The target was a Trm112 family protein from Actinomycetes, possibly a single domain of the full protein. Its site consisted mostly of loops, in which proline, valine and leucine side chains formed a nonpolar surface accompanied by charged residues.

Target sequence: MTTPDLGAGDAQWVRDALRCPVTRTPLREGTGPDGEPELHNTSPDEPLAYPVRNGVPVLLPDEARPLG

Starting antibody Fv: VH: EVQLVESGGGLVQPGGSLRLSCAASGFTFRRYLMNWVRQAPGKGLEWVGEIDTKAAGGTTHYAESVKGRFTISRDDSKNSLYLQMNSLKTEDTAVYYCAREEFYVSAKGSMVPVFDPWGQGTTVTVSS VL: DIVMTQTPLSLSVTPGQPASISCKSSQSLVLGNGGTGLNWVLQKPGQSPQRLIYEASTRASGVPDRFSGSGSGTDFTLKISRVEAEDVGVYYCMQLYDFPTFGQGTKLEIK

Co-folded model of the target and the binder:
Amino acid sequence: MTTPDLGAGDAQWVRDALRCPVTRTPLREGTGPDGEPELHNTSPDEPLAYPVRNGVPVLLPDEARPLG
Amino acid sequence: EVQLVESGGGLVQPGGSLRLSCAASGFTFRRYLMNWVRQAPGKGLEWVGEIDTKAAGGTTHYAESVKGRFTISRDDSKNSLYLQMNSLKTEDTAVYYCAREEFYVSAKGSMVPVFDPWGQGTTVTVSS
Amino acid sequence: DIVMTQTPLSLSVTPGQPASISCKSSQSLVLGNGGTGLNWVLQKPGQSPQRLIYEASTRASGVPDRFSGSGSGTDFTLKISRVEAEDVGVYYCMQLYDFPTFGQGTKLEIK
């Protein structure tokens, strides 16, 4: 067996994990053009950045900035 | 202004088919997970199903009461959501609403889904 | 499916008096990091549903502060401190912990 089966609990956590609301890919910390904190998705096909305001992520699809 | 407008409702006999449309405007439709919800006359709300964004794989899920008979699709170039209803039964008689699913981040860091906005609804009557 | 149970199913309230609606879920709605997957939706007569309260207690934009939500886990309450004529309609709790389900609705009327 080349890959462990970690799936027993993974489906139970899908709705409560922070993920890109557009692509469902993981989010990572990043910085914007002015050095402000952001969360960046990990999608190769639609890379998006979300603002972080007062330490709170704003995960609204219409507030996303294309990473480009 | 953010809007959803349903259309395509009407009178149909049991066993028939009908296709509903939901036209979206005022937001980037292709970026949002979309839902259908229905309400039988004099009854409460019942979720029908969802379709995710194409970027997330376009995955659909359905309530057990409609699985195998209803198909949700989307056309992002037309900002439109569709519900294909086949093998209709009298219990499918309802007002059908589309709703956009948005996410807020809670104070504890959870993604909290909310339906906003809802459309105005379109009426389907399944009767002999 | 998660079963949502509302009580009462009907309220008739004198204007200016309080109203209270209970909603119970068949399982906990607490998300993995502590958020709550419970929303309240209002359907006014002849209108489509509209959001009222999300995450059990947060008022949506434009909702008057006479509306308040409380509760956690499986037991939730919506309160209206002073009912007004414009509050007439059917109130639904809904869970979004999993695929959505709704309570039966509570019809609020003025007597």
């Amino acid at each position: 067996m080349t890959t462990p089966d970690l799936g027993a609990g993974d489906a139970q956590w899908v709705r409560d994990a922070l993920r890109c609301p557009v692509t469902r890919t993981p989010l990572r910390e990043g910085t914007g053009p002015d050095g402000e904190p952001e969360l960046h998705n990990t999608s190769p096909d639609e890379p998006l950045a979300y603002p972080v305001r007062n330490g709170v992520p704003v995960l609204l699809p219409d507030e996303a900035r294309p990473l480009g | 202004e953010v809007q959803l407008v349903e259309s395509g409702g009407g009178l149909v006999q049991p066993g028939g088919s009908l296709r509903l449309s939901c036209a979206a405007s005022g937001f980037t439709f292709r970026r949002y997970l979309m839902n259908w919800v229905r309400q039988a006359p004099g009854k409460g709300l019942e979720w029908v199903g969802e379709i995710d964004t194409k970027a997330a794989g376009g995955t659909t899920h359905y309530a057990e009461s409609v699985k195998g008979r209803f198909t949700i699709s989307r056309d992002d170039s037309k900002n439109s959501l569709y519900l294909q209803m086949n093998s209709l039964k009298t219990e499918d008689t309802a007002v059908y609403y589309c709703a956009r699913e948005e996410f807020y981040v809670s104070a504890k860091g959870s993604m909290v889904p909310v339906f906003d906005p809802w459309g105005q609804g379109t009426t389907v009557t399944v009767s002999s | 499916d998660i079963v949502m149970t509302q009580t009462p199913l009907s309220l008739s309230v004198t204007p200016g008096q309080p109203a209270s609606i209970s909603c119970k879920s068949s399982q906990s709605l607490v998300l993995g990091n502590g958020g709550t997957g419970l929303n309240w939706v209002l359907q006014k007569p002849g209108q489509s549903p509209q959001r009222l309260i999300y995450e059990a207690s947060t008022r949506a934009s434009g909702v008057p502060d006479r509306f308040s939500g409380s509760g956690s886990g499986t037991d939730f309450t919506l309160k209206i401190s002073r009912v007004e004529a414009e509050d007439v309609g059917v109130y639904y709790c809904m869970q979004l912990y999993d695929f959505p389900t709704f309570g039966q609705g509570t019809k609020l009327e003025i007597k």

Binder residues are marked HC (heavy chain) or LC (light chain) and numbered sequentially along each chain; unmarked residues belong to the target. Structures and binding changes alike were computed predictions, and none was measured.

Initially, the first HC loop engaged Glu46, Pro61 and Asp62, the second covered Val22 to Arg24, and the third lay against nonpolar residues including Pro21, Leu59 and Leu60. Each trial modified the best design so far, called the reference.

With glutamine in place of HC Thr28, leucine in place of HC Tyr32, valine in place of HC Leu33 and phenylalanine in place of LC Tyr97, the binder was predicted to bind far less avidly. No reliable pose emerged. HC Thr28 and HC Tyr32 had both hydrogen-bonded to Asp62, so disturbing that anchor may have contributed.

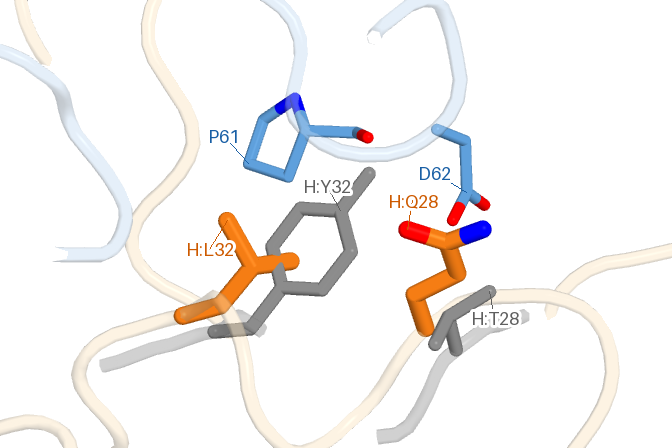
Leucine at HC 32 and glutamine at HC 28 are overlaid on the earlier pose near Pro61 and Asp62, with old side chains gray, new ones orange and target residues blue. Each close-up shows one of several predicted models, with close polar atoms joined by dashes; only those that persist from model to model count as bonds in the text.

When we introduced aspartate in place of HC Phe27, the prediction was much looser binding, without a dependable pose. The phenylalanine had only grazed Asp62, but its ring may have supported the loop, and aspartate could also have repelled that acidic neighbor.

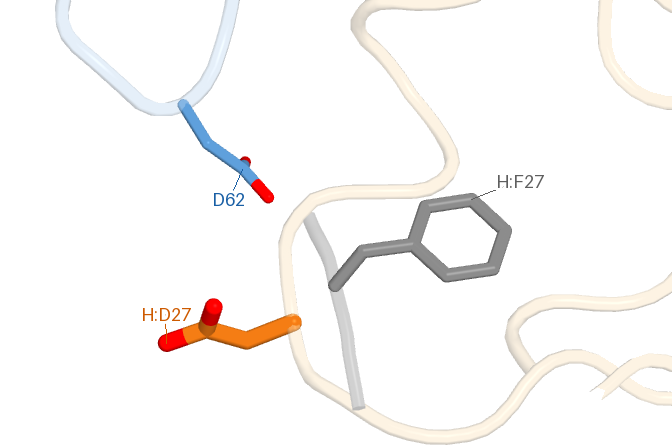
Aspartate at HC 27 is overlaid on the earlier pose beside Asp62.

According to the prediction, the variant with tyrosine in place of HC Arg31 bound better than the reference, and it was carried forward. Tyrosine still rested against Val22 and Pro61 but gave up the Glu46 salt bridge and a hydrogen bond to the Pro61 backbone. A shifted pose perhaps compensated, as HC Tyr32 gained a hydrogen bond to Asp62 and HC Val105 reached Leu18.

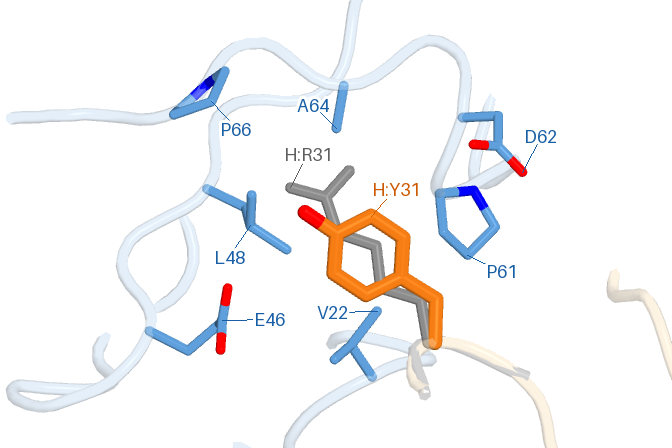
Tyrosine at HC 31 is shown with Val22, Glu46 and Pro61.

The next trial put serine in place of HC Tyr32, phenylalanine in place of HC Leu33, aspartate in place of LC Asn33 and leucine in place of LC Tyr97. Predicted binding declined sharply. The small serine lost the ring's contacts with Pro61 and Asp62, and the phenylalanine's new packing against Val22 and Arg24 apparently could not compensate. Neither LC position made steady contact.

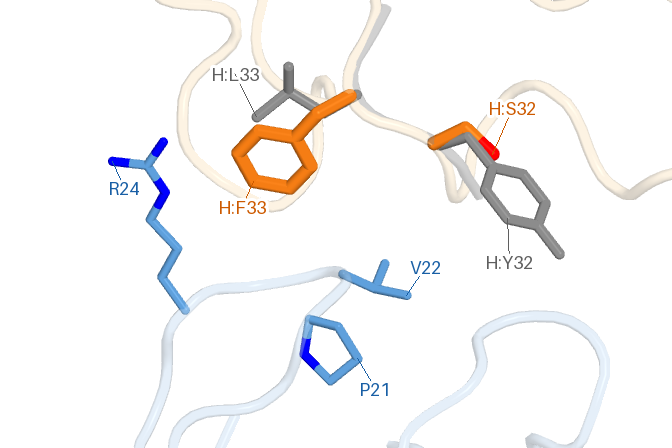
Phenylalanine at HC 33 and serine at HC 32 appear with Val22 and Arg24, the old binder overlaid.

With arginine in place of HC Tyr31, histidine in place of HC Tyr32, glutamine in place of HC Glu102 and alanine in place of LC Asn33, the binder was expected to bind more avidly, and it became the reference. Arginine recovered its bonds to Glu46 and the Pro61 backbone. Histidine kept Pro61 but released Asp62, glutamine stayed against Leu60, and alanine brushed Val14. Removing a charge beside nonpolar Leu60 may have helped, although no mutation was isolated.

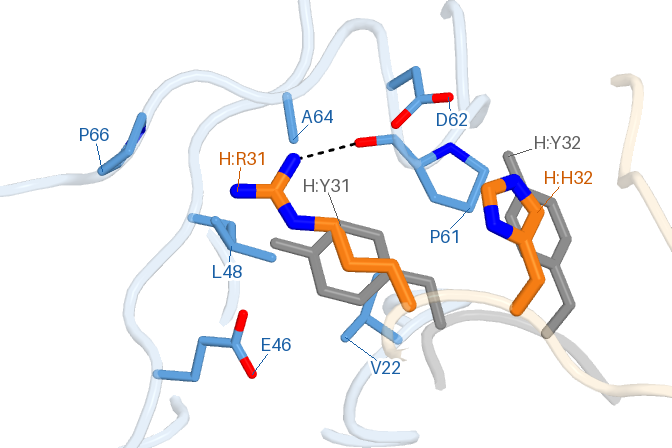
Arginine at HC 31 and histidine at HC 32 are shown with Glu46, Pro61 and Asp62.

Introducing valine in place of HC Arg31, isoleucine in place of HC Gly109 and phenylalanine in place of HC Met111 gave much looser predicted binding and an uncertain pose. Valine could not form the Glu46 salt bridge, and the two bulkier residues may have crowded the surface around Leu18.

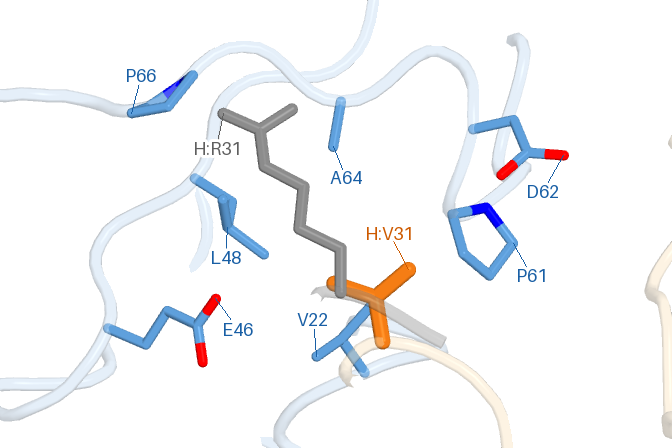
Valine at HC 31 is shown with Val22, Glu46 and Pro61.

In the prediction, the variant with threonine in place of HC Glu101, serine in place of LC Gly32 and alanine in place of LC Leu96 bound better than the reference, and all three mutations were kept. As the pose shifted, serine met Trp13 and hydrogen-bonded to Asp16 through both backbone and hydroxyl, where glycine had made no steady contact. The other two stayed off the target but may have influenced loop shape.

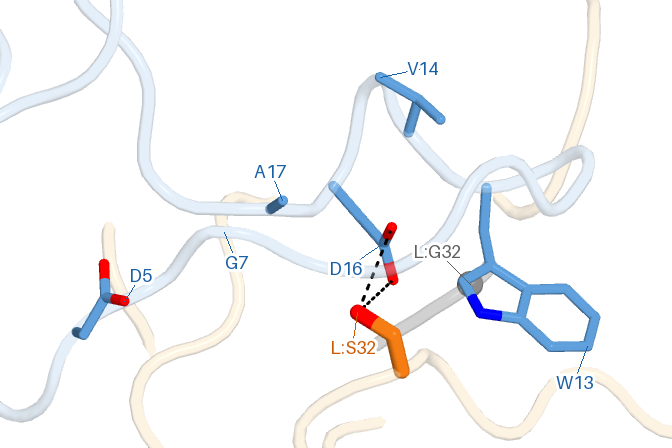
Serine at LC 32 is shown with Trp13 and Asp16.

The binder then received tyrosine in place of HC His32, isoleucine in place of HC Thr101, glutamate in place of HC Gln102 and asparagine in place of LC Ala33. The computed outcome was a steep decline. Three mutations restored starting residues, including the charge beside Leu60, but without a trustworthy pose the contacts offered no explanation.

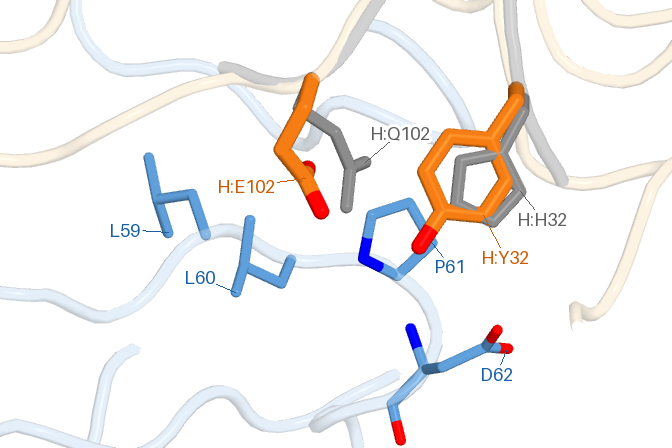
Tyrosine at HC 32 and glutamate at HC 102 are overlaid on the earlier pose near Leu60 and Pro61.

With lysine in place of HC Arg30, valine in place of HC Arg31 and threonine in place of HC Val105, the binder was predicted to bind far less avidly. Both salt bridges to Glu46 disappeared. Threonine hydrogen-bonded to the Pro57 backbone but surrendered packing against Leu18, Val56, Pro57 and Leu59, probably a poor exchange on so nonpolar a patch.

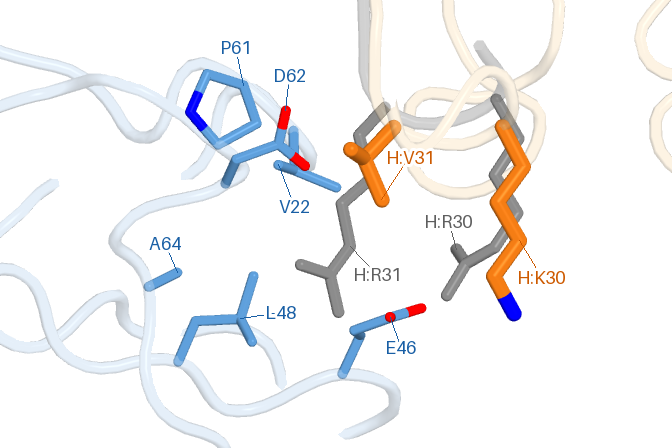
Lysine at HC 30 and valine at HC 31 are shown with Val22, Glu46 and Pro61.

When we introduced tryptophan in place of both HC Thr53 and HC Met111, and methionine in place of LC Ser32, modelled binding was much looser, and the binder could not be placed reliably. The old residues had hydrogen-bonded to Val22 or Asp16, close approaches that probably left little room for larger side chains.

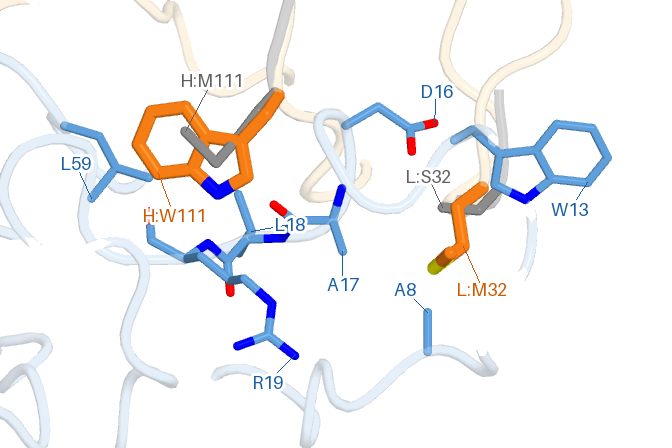
Tryptophan at HC 111 and methionine at LC 32 are overlaid on the earlier pose near Trp13, Asp16 and Leu18.

According to the prediction, the variant with tyrosine in place of HC His32, glutamate in place of HC Gln102 and glycine in place of LC Ser32 bound far worse than the reference. Tyrosine regained Asp62, but glutamate only skimmed Leu60 and Pro61, while glycine lost Trp13 and nearly all contact with Asp16. These losses apparently outweighed the gain.

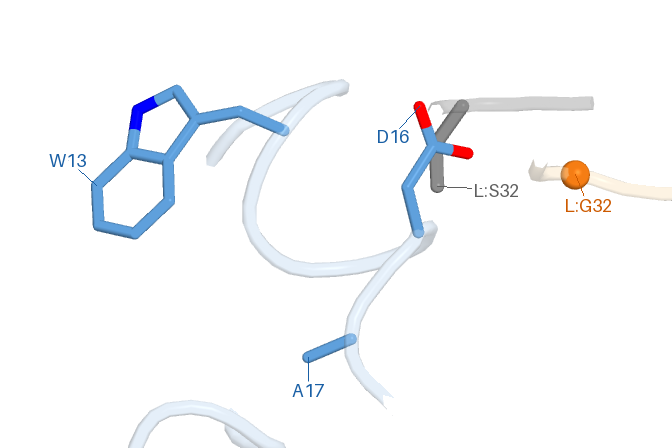
Glycine at LC 32 is shown with Trp13, Asp16 and Ala17.

Another trial put threonine in place of HC Glu50, tryptophan in place of both HC Phe103 and LC Phe99, and leucine in place of HC Met111. Predicted binding fell steeply. The salt bridge from HC Glu50 to Arg15 vanished, as did the methionine's hold on Asp16 through Arg19. New contacts with Pro61 and the target's amino terminus seemed a poor substitute.

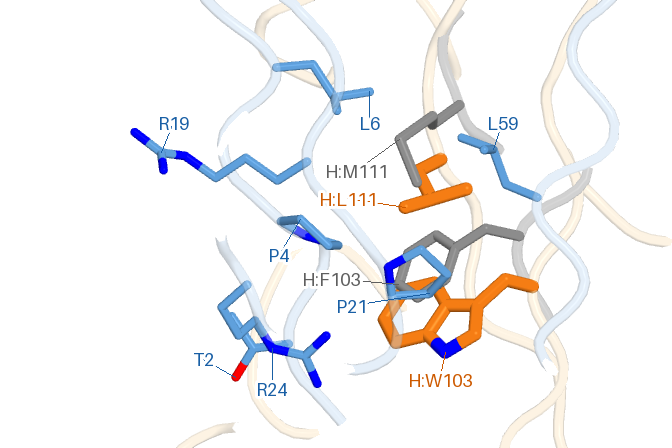
Leucine at HC 111 and tryptophan at HC 103 are shown with Leu6, Pro21 and Leu59.

With tyrosine in place of both HC Arg31 and HC His32, leucine in place of HC Met111 and isoleucine in place of HC Val112, the binder was expected to bind less avidly. The tyrosines added contacts with Leu48 and Asp62, but one Glu46 salt bridge was lost, and isoleucine made no steady contact. Leucine kept only Leu18 and Leu59, suggesting that its branched side chain followed this surface less well than flexible methionine.

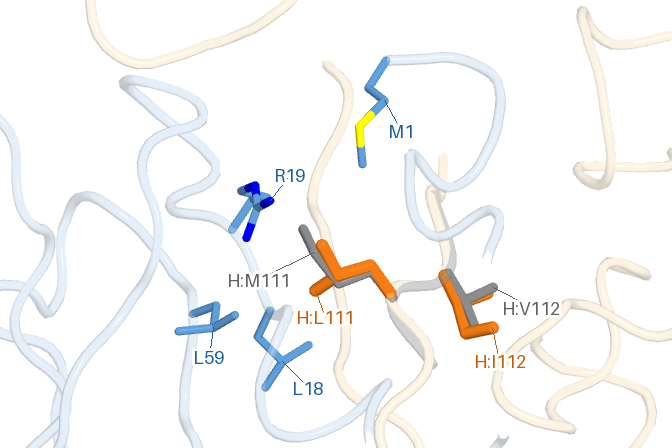
Leucine at HC 111 and isoleucine at HC 112 appear with Leu18 and Leu59, the old binder overlaid.

Introducing isoleucine in place of HC Glu50, leucine in place of HC Tyr104 and aspartate in place of LC Tyr97 gave much looser computed binding. Isoleucine could not pair with Arg15, leucine scarcely reached Leu60, and aspartate lost the tyrosine's packing against Gln12. LC Ser32 also lost its bonds to Asp16. Removal of HC Glu50 had now accompanied two large declines, suggesting that its charge mattered.

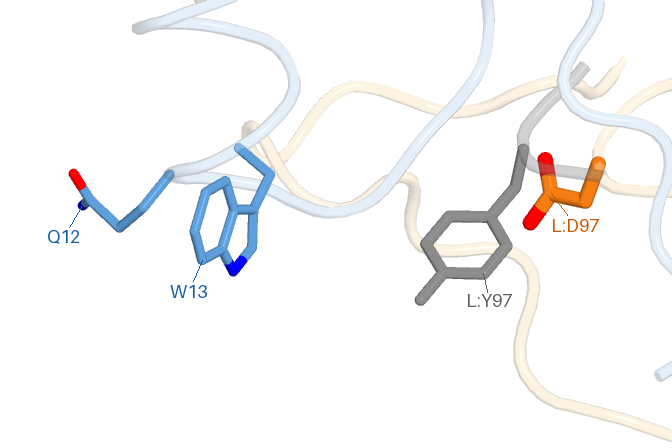
Aspartate at LC 97 is shown with Gln12 and Trp13.

In the prediction, the variant with arginine in place of HC Tyr104 bound about as well as the reference, which was retained. Contact with Leu60 became marginal, while LC Phe99 settled against Arg15. The tyrosine ring therefore appeared replaceable.

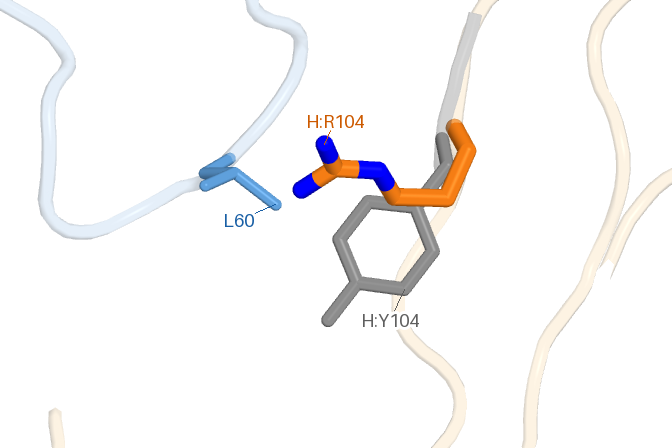
Arginine at HC 104 is shown with Leu60.

The binder next received glutamine in place of HC Arg30, glycine in place of HC Ala56 and leucine in place of HC Phe103. The predicted outcome was a decline. Neutral glutamine lost the Glu46 salt bridge, glycine traded packing against Thr23 and Arg24 for a backbone hydrogen bond to Val22, and leucine kept Pro21 but not Arg24. Either reduced packing or the lost charge could have been responsible.

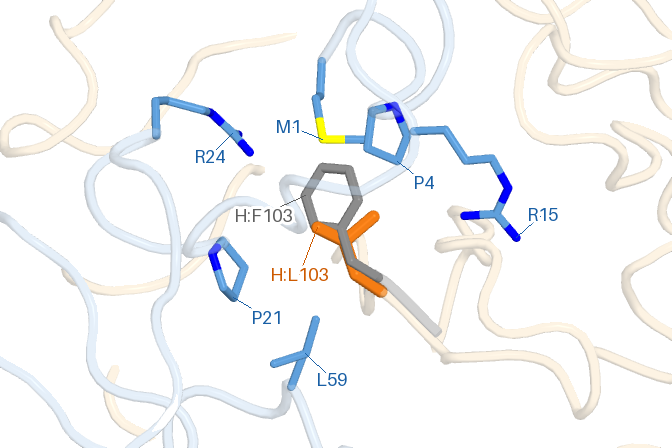
Leucine at HC 103 is shown with Pro21 and Arg24.

With glutamate in place of LC Gln27, the binder was predicted to bind much as before, and the mutation was not kept. Neither residue touched the target steadily. The shifted pose lost the hydrogen bonds from LC Ser32 to Asp16 and the contact of HC Val105 with Leu18, suggesting that these were not indispensable.

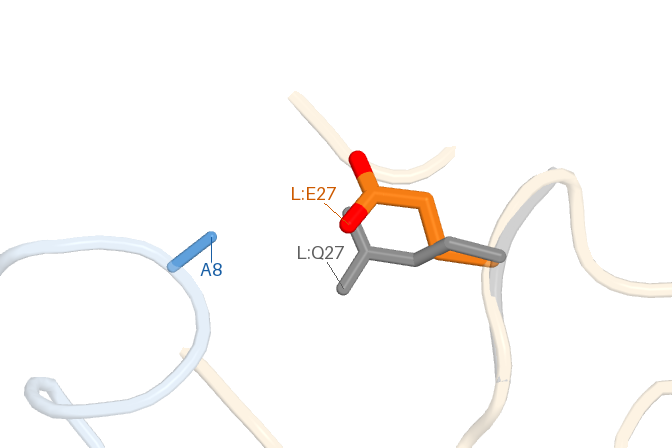
Glutamate at LC 27 appears with Ala8, the old binder overlaid.

The best design overall was the reference established in the seventh trial: VH: EVQLVESGGGLVQPGGSLRLSCAASGFTFRRHLMNWVRQAPGKGLEWVGEIDTKAAGGTTHYAESVKGRFTISRDDSKNSLYLQMNSLKTEDTAVYYCARTQFYVSAKGSMVPVFDPWGQGTTVTVSS VL: DIVMTQTPLSLSVTPGQPASISCKSSQSLVLSAGGTGLNWVLQKPGQSPQRLIYEASTRASGVPDRFSGSGSGTDFTLKISRVEAEDVGVYYCMQAYDFPTFGQGTKLEIK

It differed from the start by HC His32, HC Thr101, HC Gln102, LC Ser32, LC Ala33 and LC Ala96. Its interface was confidently modelled, and its predicted binding was far better than at the start.

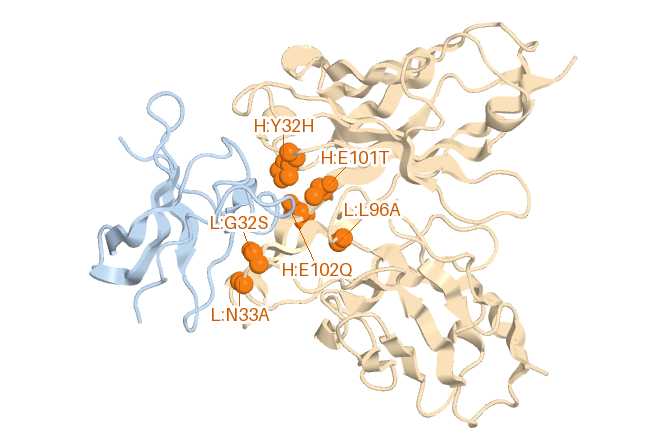
The final complex shows the target in pale blue and the binder in pale orange, with side chains that differ from the start as orange spheres.

Taken together, the predictions favored a nonpolar center supplied by the third HC loop: phenylalanine at HC 103 against Pro21, valine at HC 105 against Pro57 and Leu59, and flexible methionine at HC 111 along Asp16 to Arg19. Around it they favored complementary charges, with HC Arg30 and HC Arg31 facing Glu46, HC Glu50 facing Arg15 and the unvaried HC Asp52 facing Arg24, although tyrosine also served at HC 31 in one background. Small hydroxyl-bearing residues suited HC 28, HC 53 and LC 32, and histidine at HC 32 was favored together with neutral glutamine at HC 102.

The predictions argued against aspartate at HC 27, bulky or branched replacements at HC 111, a polar residue at HC 105 and removal of the charge at HC 30 or HC 50. Only the first of these was tested alone, so the others remained inferences from combined mutations.